Q: What surface of the target does the binder cover?

A: A mostly helical face of GD24865, a protein from Neoptera, where nonpolar side chains lie among polar and charged ones. All structures and binding changes here come from computer predictions, not measurements.

Q: The target sequence is: MPYGHTGVEMLLDRGNKHTYIQCIHQKLYHLTQGDYEEFASIVVAARAAFQITPEGNAQFKDWLQSIKRSKSCKKELWSQINAALQSNSK

The starting minibinder is: SSREERKRRLRQLIKELREVLNSDDSPDVKIEKVKEILEKFAENAPPSQQILAMTKIDIAERLVKEGKPEKIEKLIEILIAPLEKILAKI

A model of the two together, with the target as the first chain:
């Protein structure tokens, strides 16, 4: 089953907040422990990208909270995300 | 190998993003090109990289909605840096 169709469809239908969040949770489910460091660095990069606008801090916090609340966000993944965010804080 | 294929895909993504960054295209054209590049990349990407692509497309679309398309060059710069870090770790 190709991954790109589902992901592209969700991005193209940006107005459906539940569909966007649901797609993110599906992709979190497929992360394995070997992927956690890479994903944590992606979260740090997402913070920087959100912050290019003044509205972005609140948007990043909402985005990060949706990841934290996911059943697929295991304790070890969240720990690595927090460590990466603290290491790259200003 | 699978590792070498991931390296090649990331190098190609970085190259395409740099070409858009350095082009004479208007900000609106740069935004559309970045979205197309990220959509193509996401079609065959692992889940963590699909989330990266979805998030960056979402931010690029918000630049249009917020009337700030000129910030696309900063977004591209911010996108390239973490991709280079991921490439170095593969």
């Amino acid at each position: 089953m190709p991954y790109g169709h589902t992901g592209v469809e969700m991005l193209l239908d940006r107005g459906n907040k539940h569909t966007y969040i649901q797609c993110i949770h599906q992709k979190l489910y497929h992360l394995t422990q070997g992927d956690y460091e890479e994903f944590a660095s992606i979260v740090v990069a997402a913070r920087a990208a959100f912050q290019i606008t003044p509205e972005g801090n609140a948007q990043f916090k909402d985005w990060l909270q949706s990841i934290k609340r996911s059943k697929s966000c295991k304790k070890e993944l969240w720990s690595q995300i927090n460590a990466a965010l603290q290491s790259n804080s200003k | 190998s699978s590792r070498e294929e991931r390296k090649r895909r990331l190098r190609q993504l970085i190259k395409e993003l740099r070409e858009v960054l350095n082009s004479d295209d208007s900000p609106d054209v740069k935004i559309e090109k970045v979205k197309e590049i990220l959509e193509k990349f996401a079609e065959n990407a692992p889940p963590s990289q699909q989330i990266l692509a979805m998030t960056k497309i979402d931010i690029a679309e918000r630049l249009v909605k917020e009337g700030k398309p000129e910030k696309i060059e900063k977004l591209i710069e911010i996108l390239i840096a973490p991709l280079e870090k991921i490439l170095a770790k593969i």

In the first trial, is p.Met54Leu predicted to improve on that starting binder?

A: Yes, predicted binding improves. The starting design has no reliable placement on the target, whereas Leu54, in the binder's third helix, settles against target Leu11, Tyr20, Cys23 and Ile24. A branched side chain, less flexible than methionine, plausibly suits this nonpolar patch. This variant becomes the current lead.

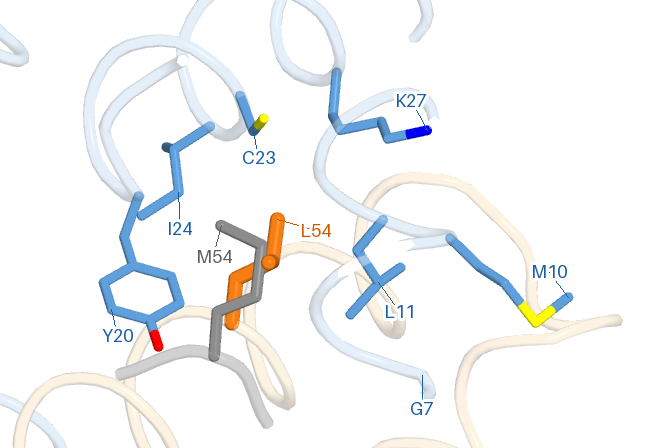
The p.Met54Leu site beside target Leu11, Tyr20, Cys23 and Ile24, with the old side chain gray, the new one orange and target residues blue. Dashes in these pictures mark polar contacts in a single prediction; some don't hold up in repeat predictions, and the text doesn't count them.

Q: Is p.Arg62Lys affinity-enhancing, affinity-reducing or neutral?

A: Strongly affinity-reducing, by prediction. Binder Arg62, in the third helix, lies against target Gln59; with lysine, the binder's placement becomes uncertain. The charge is preserved, so arginine's reach or broad, flat tip may be what matters. Arg62 stays.

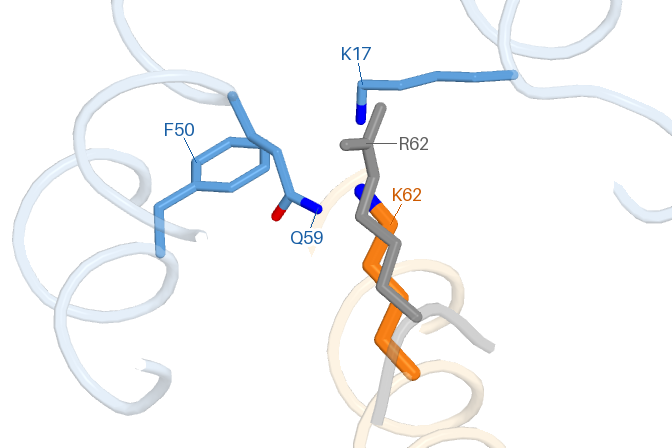
The p.Arg62Lys site with target Lys17, Phe50 and Gln59.

Q: What happens to affinity when p.Ser48His is introduced?

A: Predicted affinity falls. Binder Ser48, early in the third helix, hydrogen-bonds to target Glu38, and the histidine variant has no dependable binding arrangement. A bulky ring may not fit where the small hydroxyl does, so serine is kept.

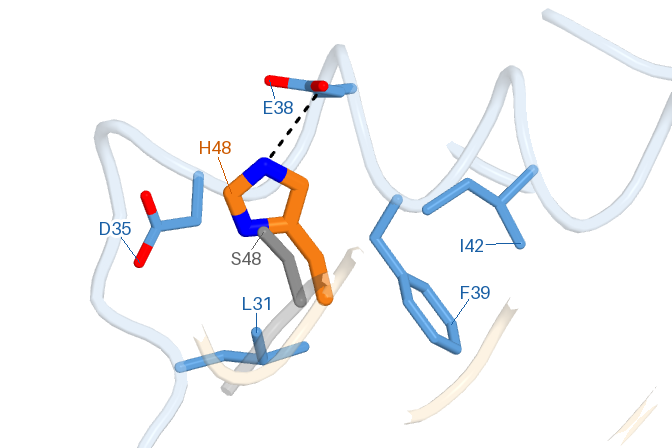
The p.Ser48His site with target Leu31, Asp35, Glu38, Phe39 and Ile42.

Q: What happens to binding if we go with p.Ala42Phe/p.Lys71Arg/p.Pro82Ala?

A: It is predicted to get much weaker. In the current lead, binder Ala42 in the second helix grazes target Leu11. In the fourth helix, Lys71 brushes target Ile52 and Thr53, and Pro82 rests on target Ala45. The variant cannot be placed with confidence. Crowding by phenylalanine is conceivable, but no single swap can be blamed, and none is kept.

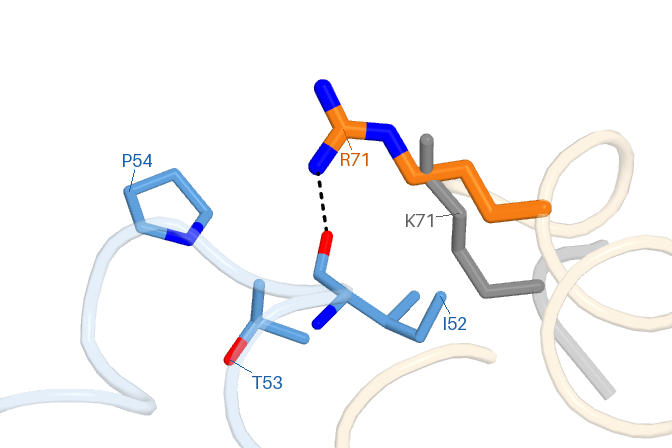
The p.Lys71Arg site with target Ile52, Thr53 and Pro54.

Q: Would p.Ser26Asp/p.Leu54Met/p.Asp58Glu make the binder better?

A: Probably not; the prediction looks worse. Binder Ser26 is in a loop without lasting target contact, while Leu54 occupies the nonpolar patch and Asp58 leans on target Tyr20. Restoring methionine again coincides with an uncertain placement, consistent with the first trial, though the other swaps may contribute. The current lead stands.

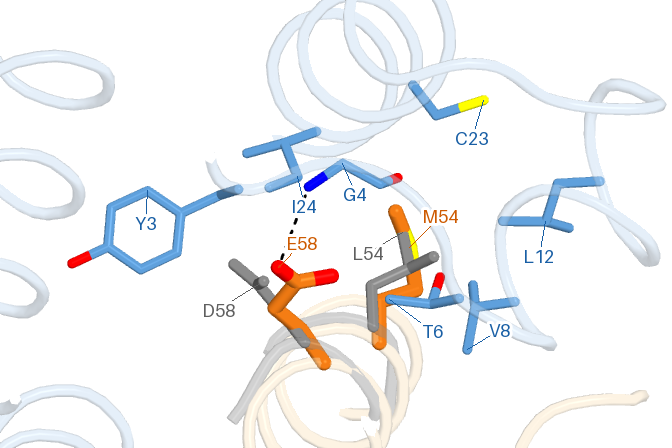
The p.Leu54Met and p.Asp58Glu sites with target Val8, Leu12, Cys23 and Ile24.

Q: Does p.Lys56Phe represent an improvement in binding?

A: Yes, a large predicted improvement. Lys56, in the binder's third helix, contacts target Ala49; phenylalanine covers Ala45 as well. Alanines offer a low, nonpolar surface that probably suits a flat ring better than a charged chain. The gain comes even though binder Lys68 loses its salt bridge to target Glu55 and binder Lys74 leaves target Ile52. Phe56 joins the current lead.

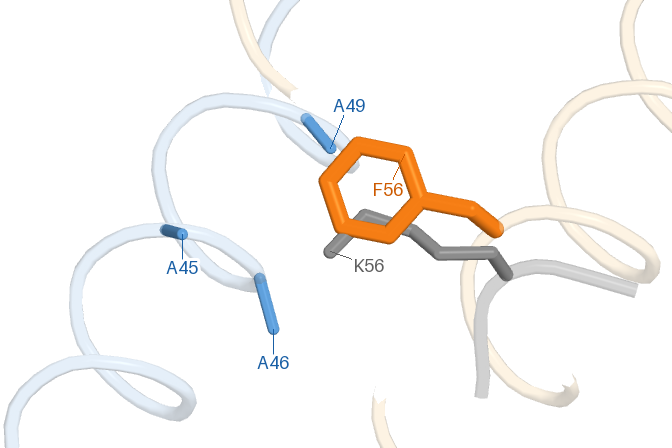
The p.Lys56Phe site with target Ala45, Ala46 and Ala49.

Q: Compared with the current lead, does p.Leu38Glu/p.Ile59Val/p.Arg62Ala bind better?

A: No, predicted binding declines sharply. Binder position 38 makes no lasting target contact either way. Val59 keeps isoleucine's contacts with target Ala49 and Phe50 and adds Ile52. Ala62, however, gives up arginine's contact with target Gln59 and only skims Thr53, while binder Glu66 loses its hydrogen bond to Gln59 and binder Thr55 shifts from target Trp63 to Ala46. Losing arginine is a reasonable suspect, given the lysine result, but is not isolated here. All three swaps are dropped.

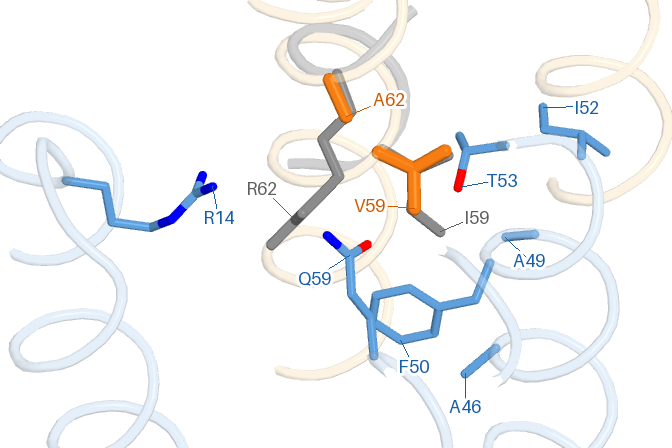
The p.Ile59Val and p.Arg62Ala sites with target Ala49, Phe50, Ile52, Thr53 and Gln59.

Q: How would you classify p.Leu38Trp?

A: As affinity-reducing in the model. Leucine here, in the binder's second helix, has no steady target partner, and tryptophan only just reaches target Val8. Elsewhere, binder Phe56 slips off target Ala49, and binder Glu66 loses its hydrogen bond to target Gln59. The bulky ring may disturb how the binder sits, outweighing minor new contacts. Leu38 stays.

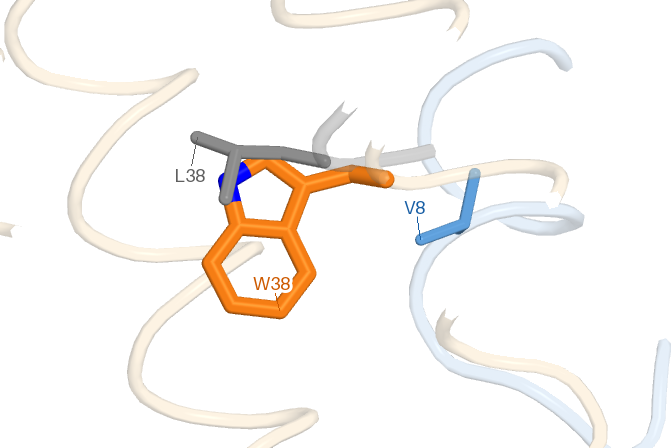
The p.Leu38Trp site with target Val8.

Q: What does p.Ala45Val/p.Leu52Met/p.Ile59Trp do to affinity?

A: Predicted affinity falls steeply. Binder loop position 45 remains without a stable contact, Met52 meets target Ile42 as leucine does, and Trp59 touches target Ala49 and Phe50 as isoleucine does. Despite some gains elsewhere, binder Thr55, Arg62 and Leu63 lose their respective contacts with target Trp63, Gln59 and Ile52. Tryptophan may be pushing its neighbors away, though its effect cannot be separated from the others. The set is discarded.

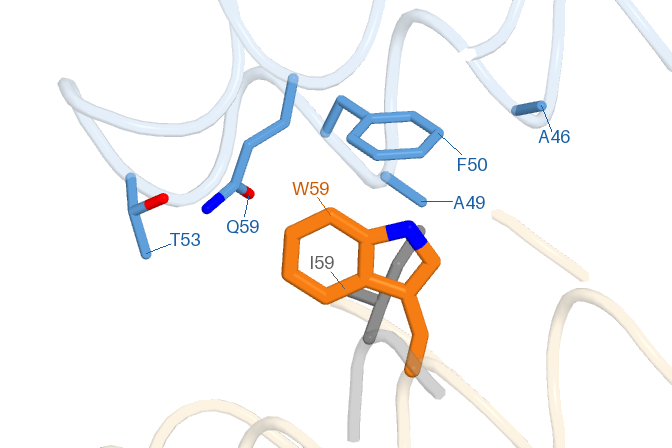
The p.Ile59Trp site with target Ala46, Ala49, Phe50, Thr53 and Gln59.

Q: And if we go with p.Phe41Tyr/p.Leu54Ile/p.Pro82His?

A: Predicted binding improves. Binder position 41 has no steady target contact with either ring. In the current lead, Leu54 has drifted to a glancing contact with target Lys27; Ile54 returns to target Leu11, Tyr20, Cys23 and Ile24. His82 spans target Ser41, Ile42 and Ala45, where proline reaches only Ala45. Target Glu38 also gains a salt bridge from binder Arg6 and a hydrogen bond from binder Gln49, though it loses binder Ile86. Fuller coverage probably helps, but credit belongs to the set, which becomes the current lead.

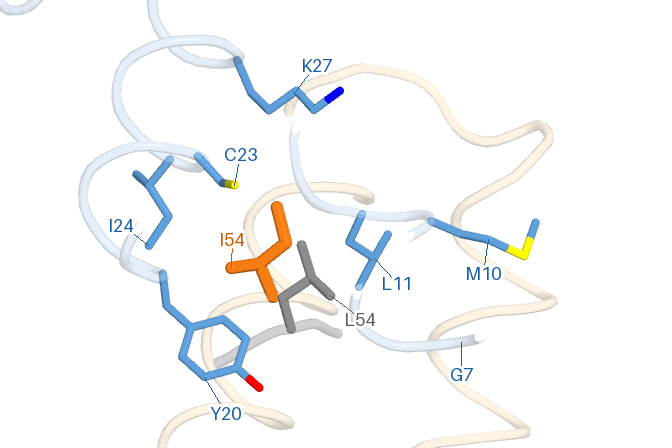
The p.Leu54Ile site with target Leu11, Tyr20, Cys23, Ile24 and Lys27.

Q: Would p.Pro47Gly/p.Phe56Leu/p.Glu61Asp make a better binder?

A: Probably not; it is predicted to be worse. Each swap shrinks a residue in the third helix. Gly47 loses proline's contact with target His30 and just brushes Lys27. Leu56 hardly reaches target Ala49, where phenylalanine covers both it and Ala45. Asp61 loses glutamate's hydrogen bond and packing with target Tyr20, merely grazing Arg14. Any of these losses could matter, and no swap is retained.

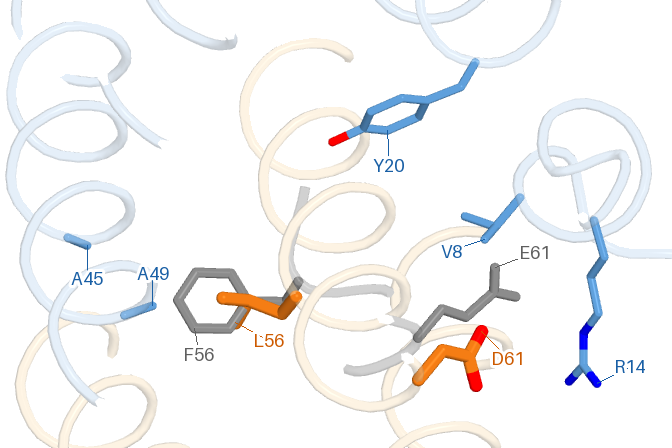
The p.Glu61Asp and p.Phe56Leu sites with target Arg14, Tyr20, Ala45 and Ala49.

Q: Is p.Lys35Ile/p.Ile51Trp/p.Thr55Leu an improvement?

A: No, a large predicted regression. Binder position 35 has no regular target partner before or after. Trp51 keeps isoleucine's contacts with target Ile24, Lys27, Leu28 and Phe39 and adds Ile67, while Leu55 meets target Trp63 as threonine does. But binder Ile54 loses target Leu11 and Cys23, and binder Asp58 leaves target Tyr20. The added bulk may pry the third helix off that patch. The current lead is unchanged.

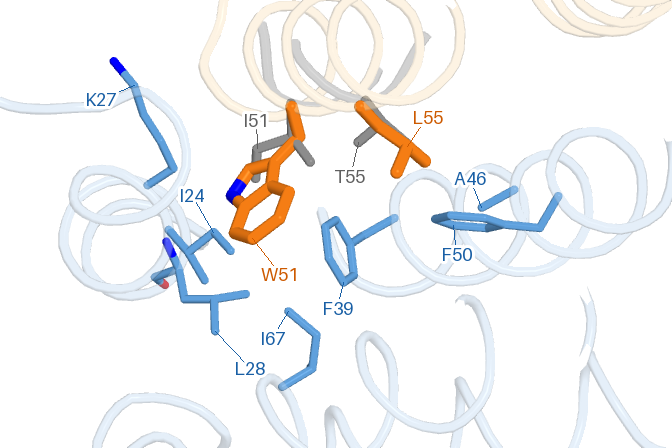
The p.Ile51Trp and p.Thr55Leu sites with target Ile24, Lys27, Leu28, Phe39 and Ile67.

Q: Does p.Lys71Met bind better than the current lead?

A: No, predicted binding is on a par. Both side chains lie on target Ile52 from the binder's fourth helix, suggesting that this contact uses the nonpolar chain and does not need the charge. With no gain, Lys71 stays.

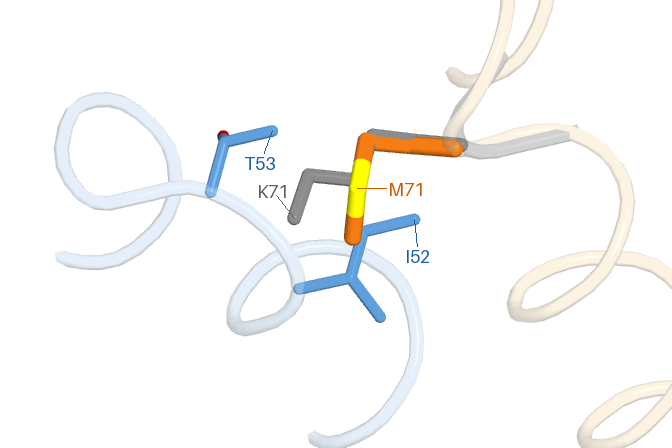
The p.Lys71Met site with target Ile52 and Thr53.

Q: Is p.Gln50Trp/p.Ile51Phe/p.Ile57Trp enhancing, reducing or neutral for affinity?

A: Affinity-reducing, as modelled. Binder Trp50 adds target Val8 and Cys23 to glutamine's contact with Lys27. Phe51 trades target Lys27 and Leu28 for Ile42, Trp63 and Ile67, and Trp57 moves from target Tyr20 to Leu12. Meanwhile, binder Ser48 and Gln49 lose their hydrogen bonds to target Glu38, and binder Ile54 leaves target Leu11. The rings seem to win new contacts by displacing useful ones, and none is adopted.

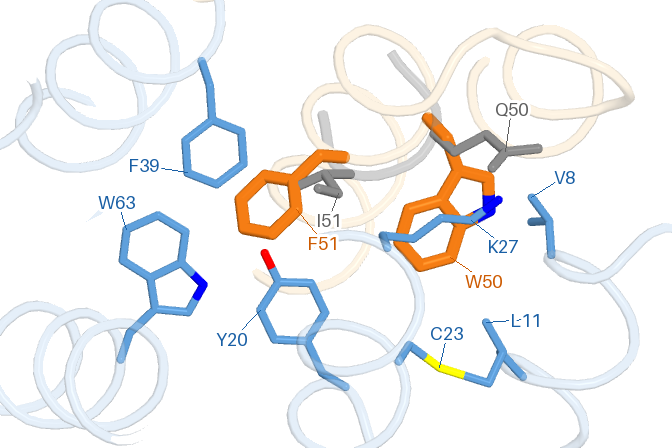
The p.Ile51Phe and p.Gln50Trp sites with target Val8, Cys23, Lys27, Phe39 and Trp63.

Q: What happens to affinity with p.Glu39Met?

A: Computed affinity holds steady. Glu39, in the binder's second helix, touches target Gly7 and Leu11; methionine keeps only Leu11. Neither target residue offers a charged partner, so the acid appears dispensable, but a nonpolar replacement gains nothing. Glu39 remains.

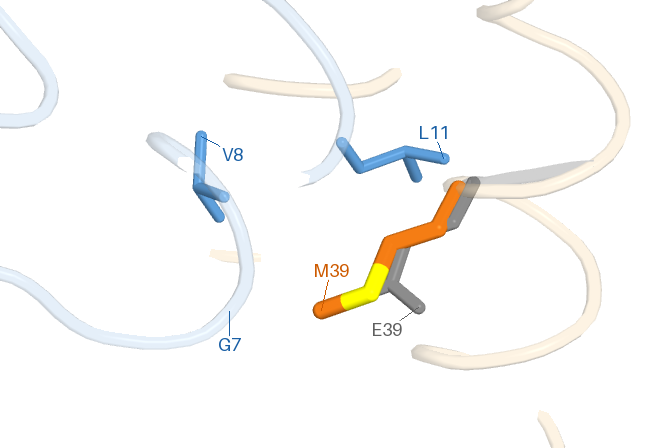
The p.Glu39Met site with target Gly7, Val8 and Leu11.

Q: What happens to binding if we go with p.Ile78Ala?

A: In the prediction, it is roughly unchanged. Ile78, in the binder's fourth helix, sits against target Ala48, Ala49 and Ile52, and alanine holds none of those contacts. Binder Arg62 also leaves target Gln59, while binder Ser48 adds packing on target Glu38. The contacts do not explain why the losses cost so little. Isoleucine is retained.

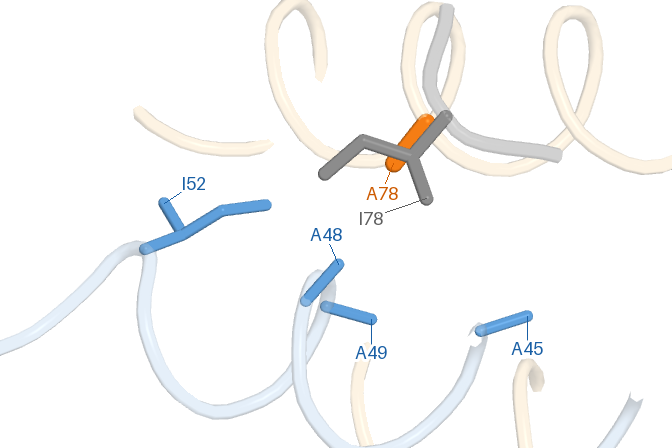
The p.Ile78Ala site with target Ala45, Ala48, Ala49 and Ile52.

Q: Would p.Leu52Ile make the binder better?

A: Probably not; the prediction looks unchanged. Either isomer at this third-helix position rests on target Ile42. Nearby changes may cancel: binder Ile51 exchanges target Leu28 for Ile42, and binder Ala42 gains target Leu11, while binder Gln49 loses its hydrogen bond to target Glu38. Leu52 stays.

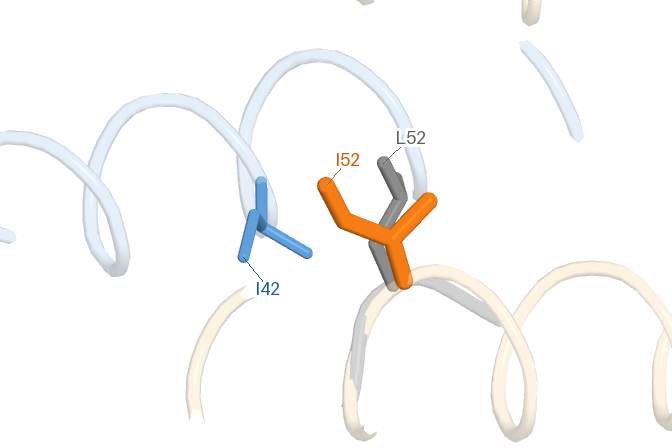
The p.Leu52Ile site with target Ile42.

Q: Does p.Glu32Lys represent an improvement?

A: No; predicted binding is neither better nor worse. Neither residue at this position in the binder's second helix engages the target steadily, which probably explains why reversing the charge matters little. Binder Arg62 again leaves target Gln59 without evident cost, so that contact alone is unlikely to explain the earlier sensitivity at position 62. The swap is not kept.

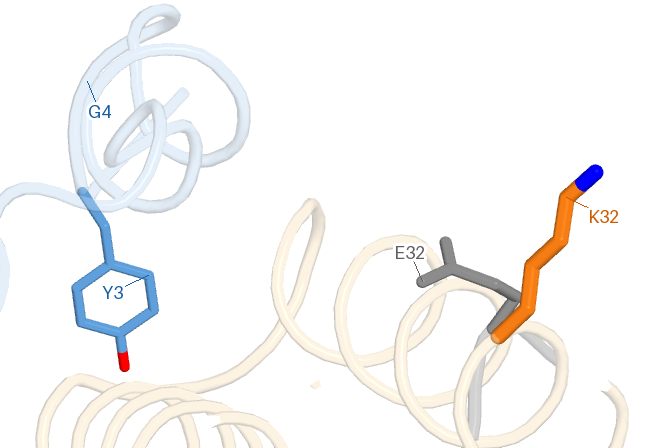
The p.Glu32Lys site with target Tyr3 and Gly4.

Q: Which design comes out best overall?

A: The one carrying p.Phe41Tyr/p.Met54Ile/p.Lys56Phe/p.Pro82His. It is predicted to bind far better than the starting design, with a confidently modelled interface.

Its sequence is: SSREERKRRLRQLIKELREVLNSDDSPDVKIEKVKEILEKYAENAPPSQQILAITFIDIAERLVKEGKPEKIEKLIEILIAHLEKILAKI

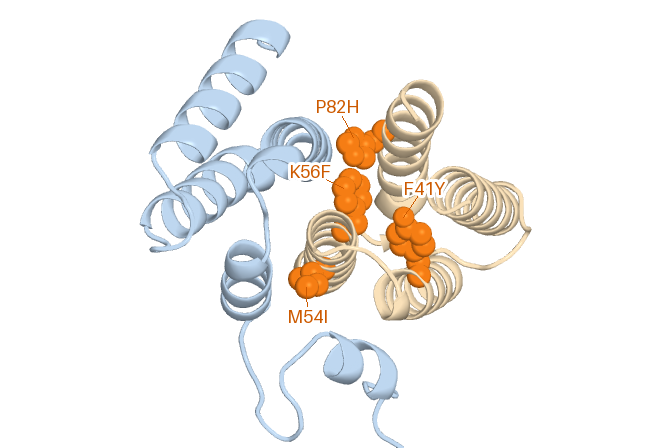
The whole final complex, with the target pale blue, the binder pale orange and side chains that differ from the start as orange spheres.

Q: What does this target want from a binder?

A: The predictions favor a close-fitting third helix with medium-sized, branched nonpolar side chains: binder Ile54 on target Leu11, Tyr20, Cys23 and Ile24; Ile51 against target Ile24, Leu28 and Phe39; leucine or isoleucine at 52 on target Ile42; and Ile59 on target Ala49 and Phe50. The clearest single gain is the aromatic ring of binder Phe56 over target Ala45 and Ala49.

Around this core, they favor a small hydrogen-bonding serine at binder position 48 for target Glu38, and arginine at 62 near target Phe50 and Gln59. Binder Glu61 on target Tyr20 and His82 over target Ser41 to Ala45 also fit, though their support comes only from combined swaps. Binder positions 32, 39, 71 and 78 tolerate the replacements tried.

The predictions argue against methionine at binder position 54, lysine at 56 or 62, histidine at 48 and tryptophan at 38. Combinations placing large rings at 50, 51, 57 or 59 also fare worse, so extra bulk is best avoided where the helix already fits.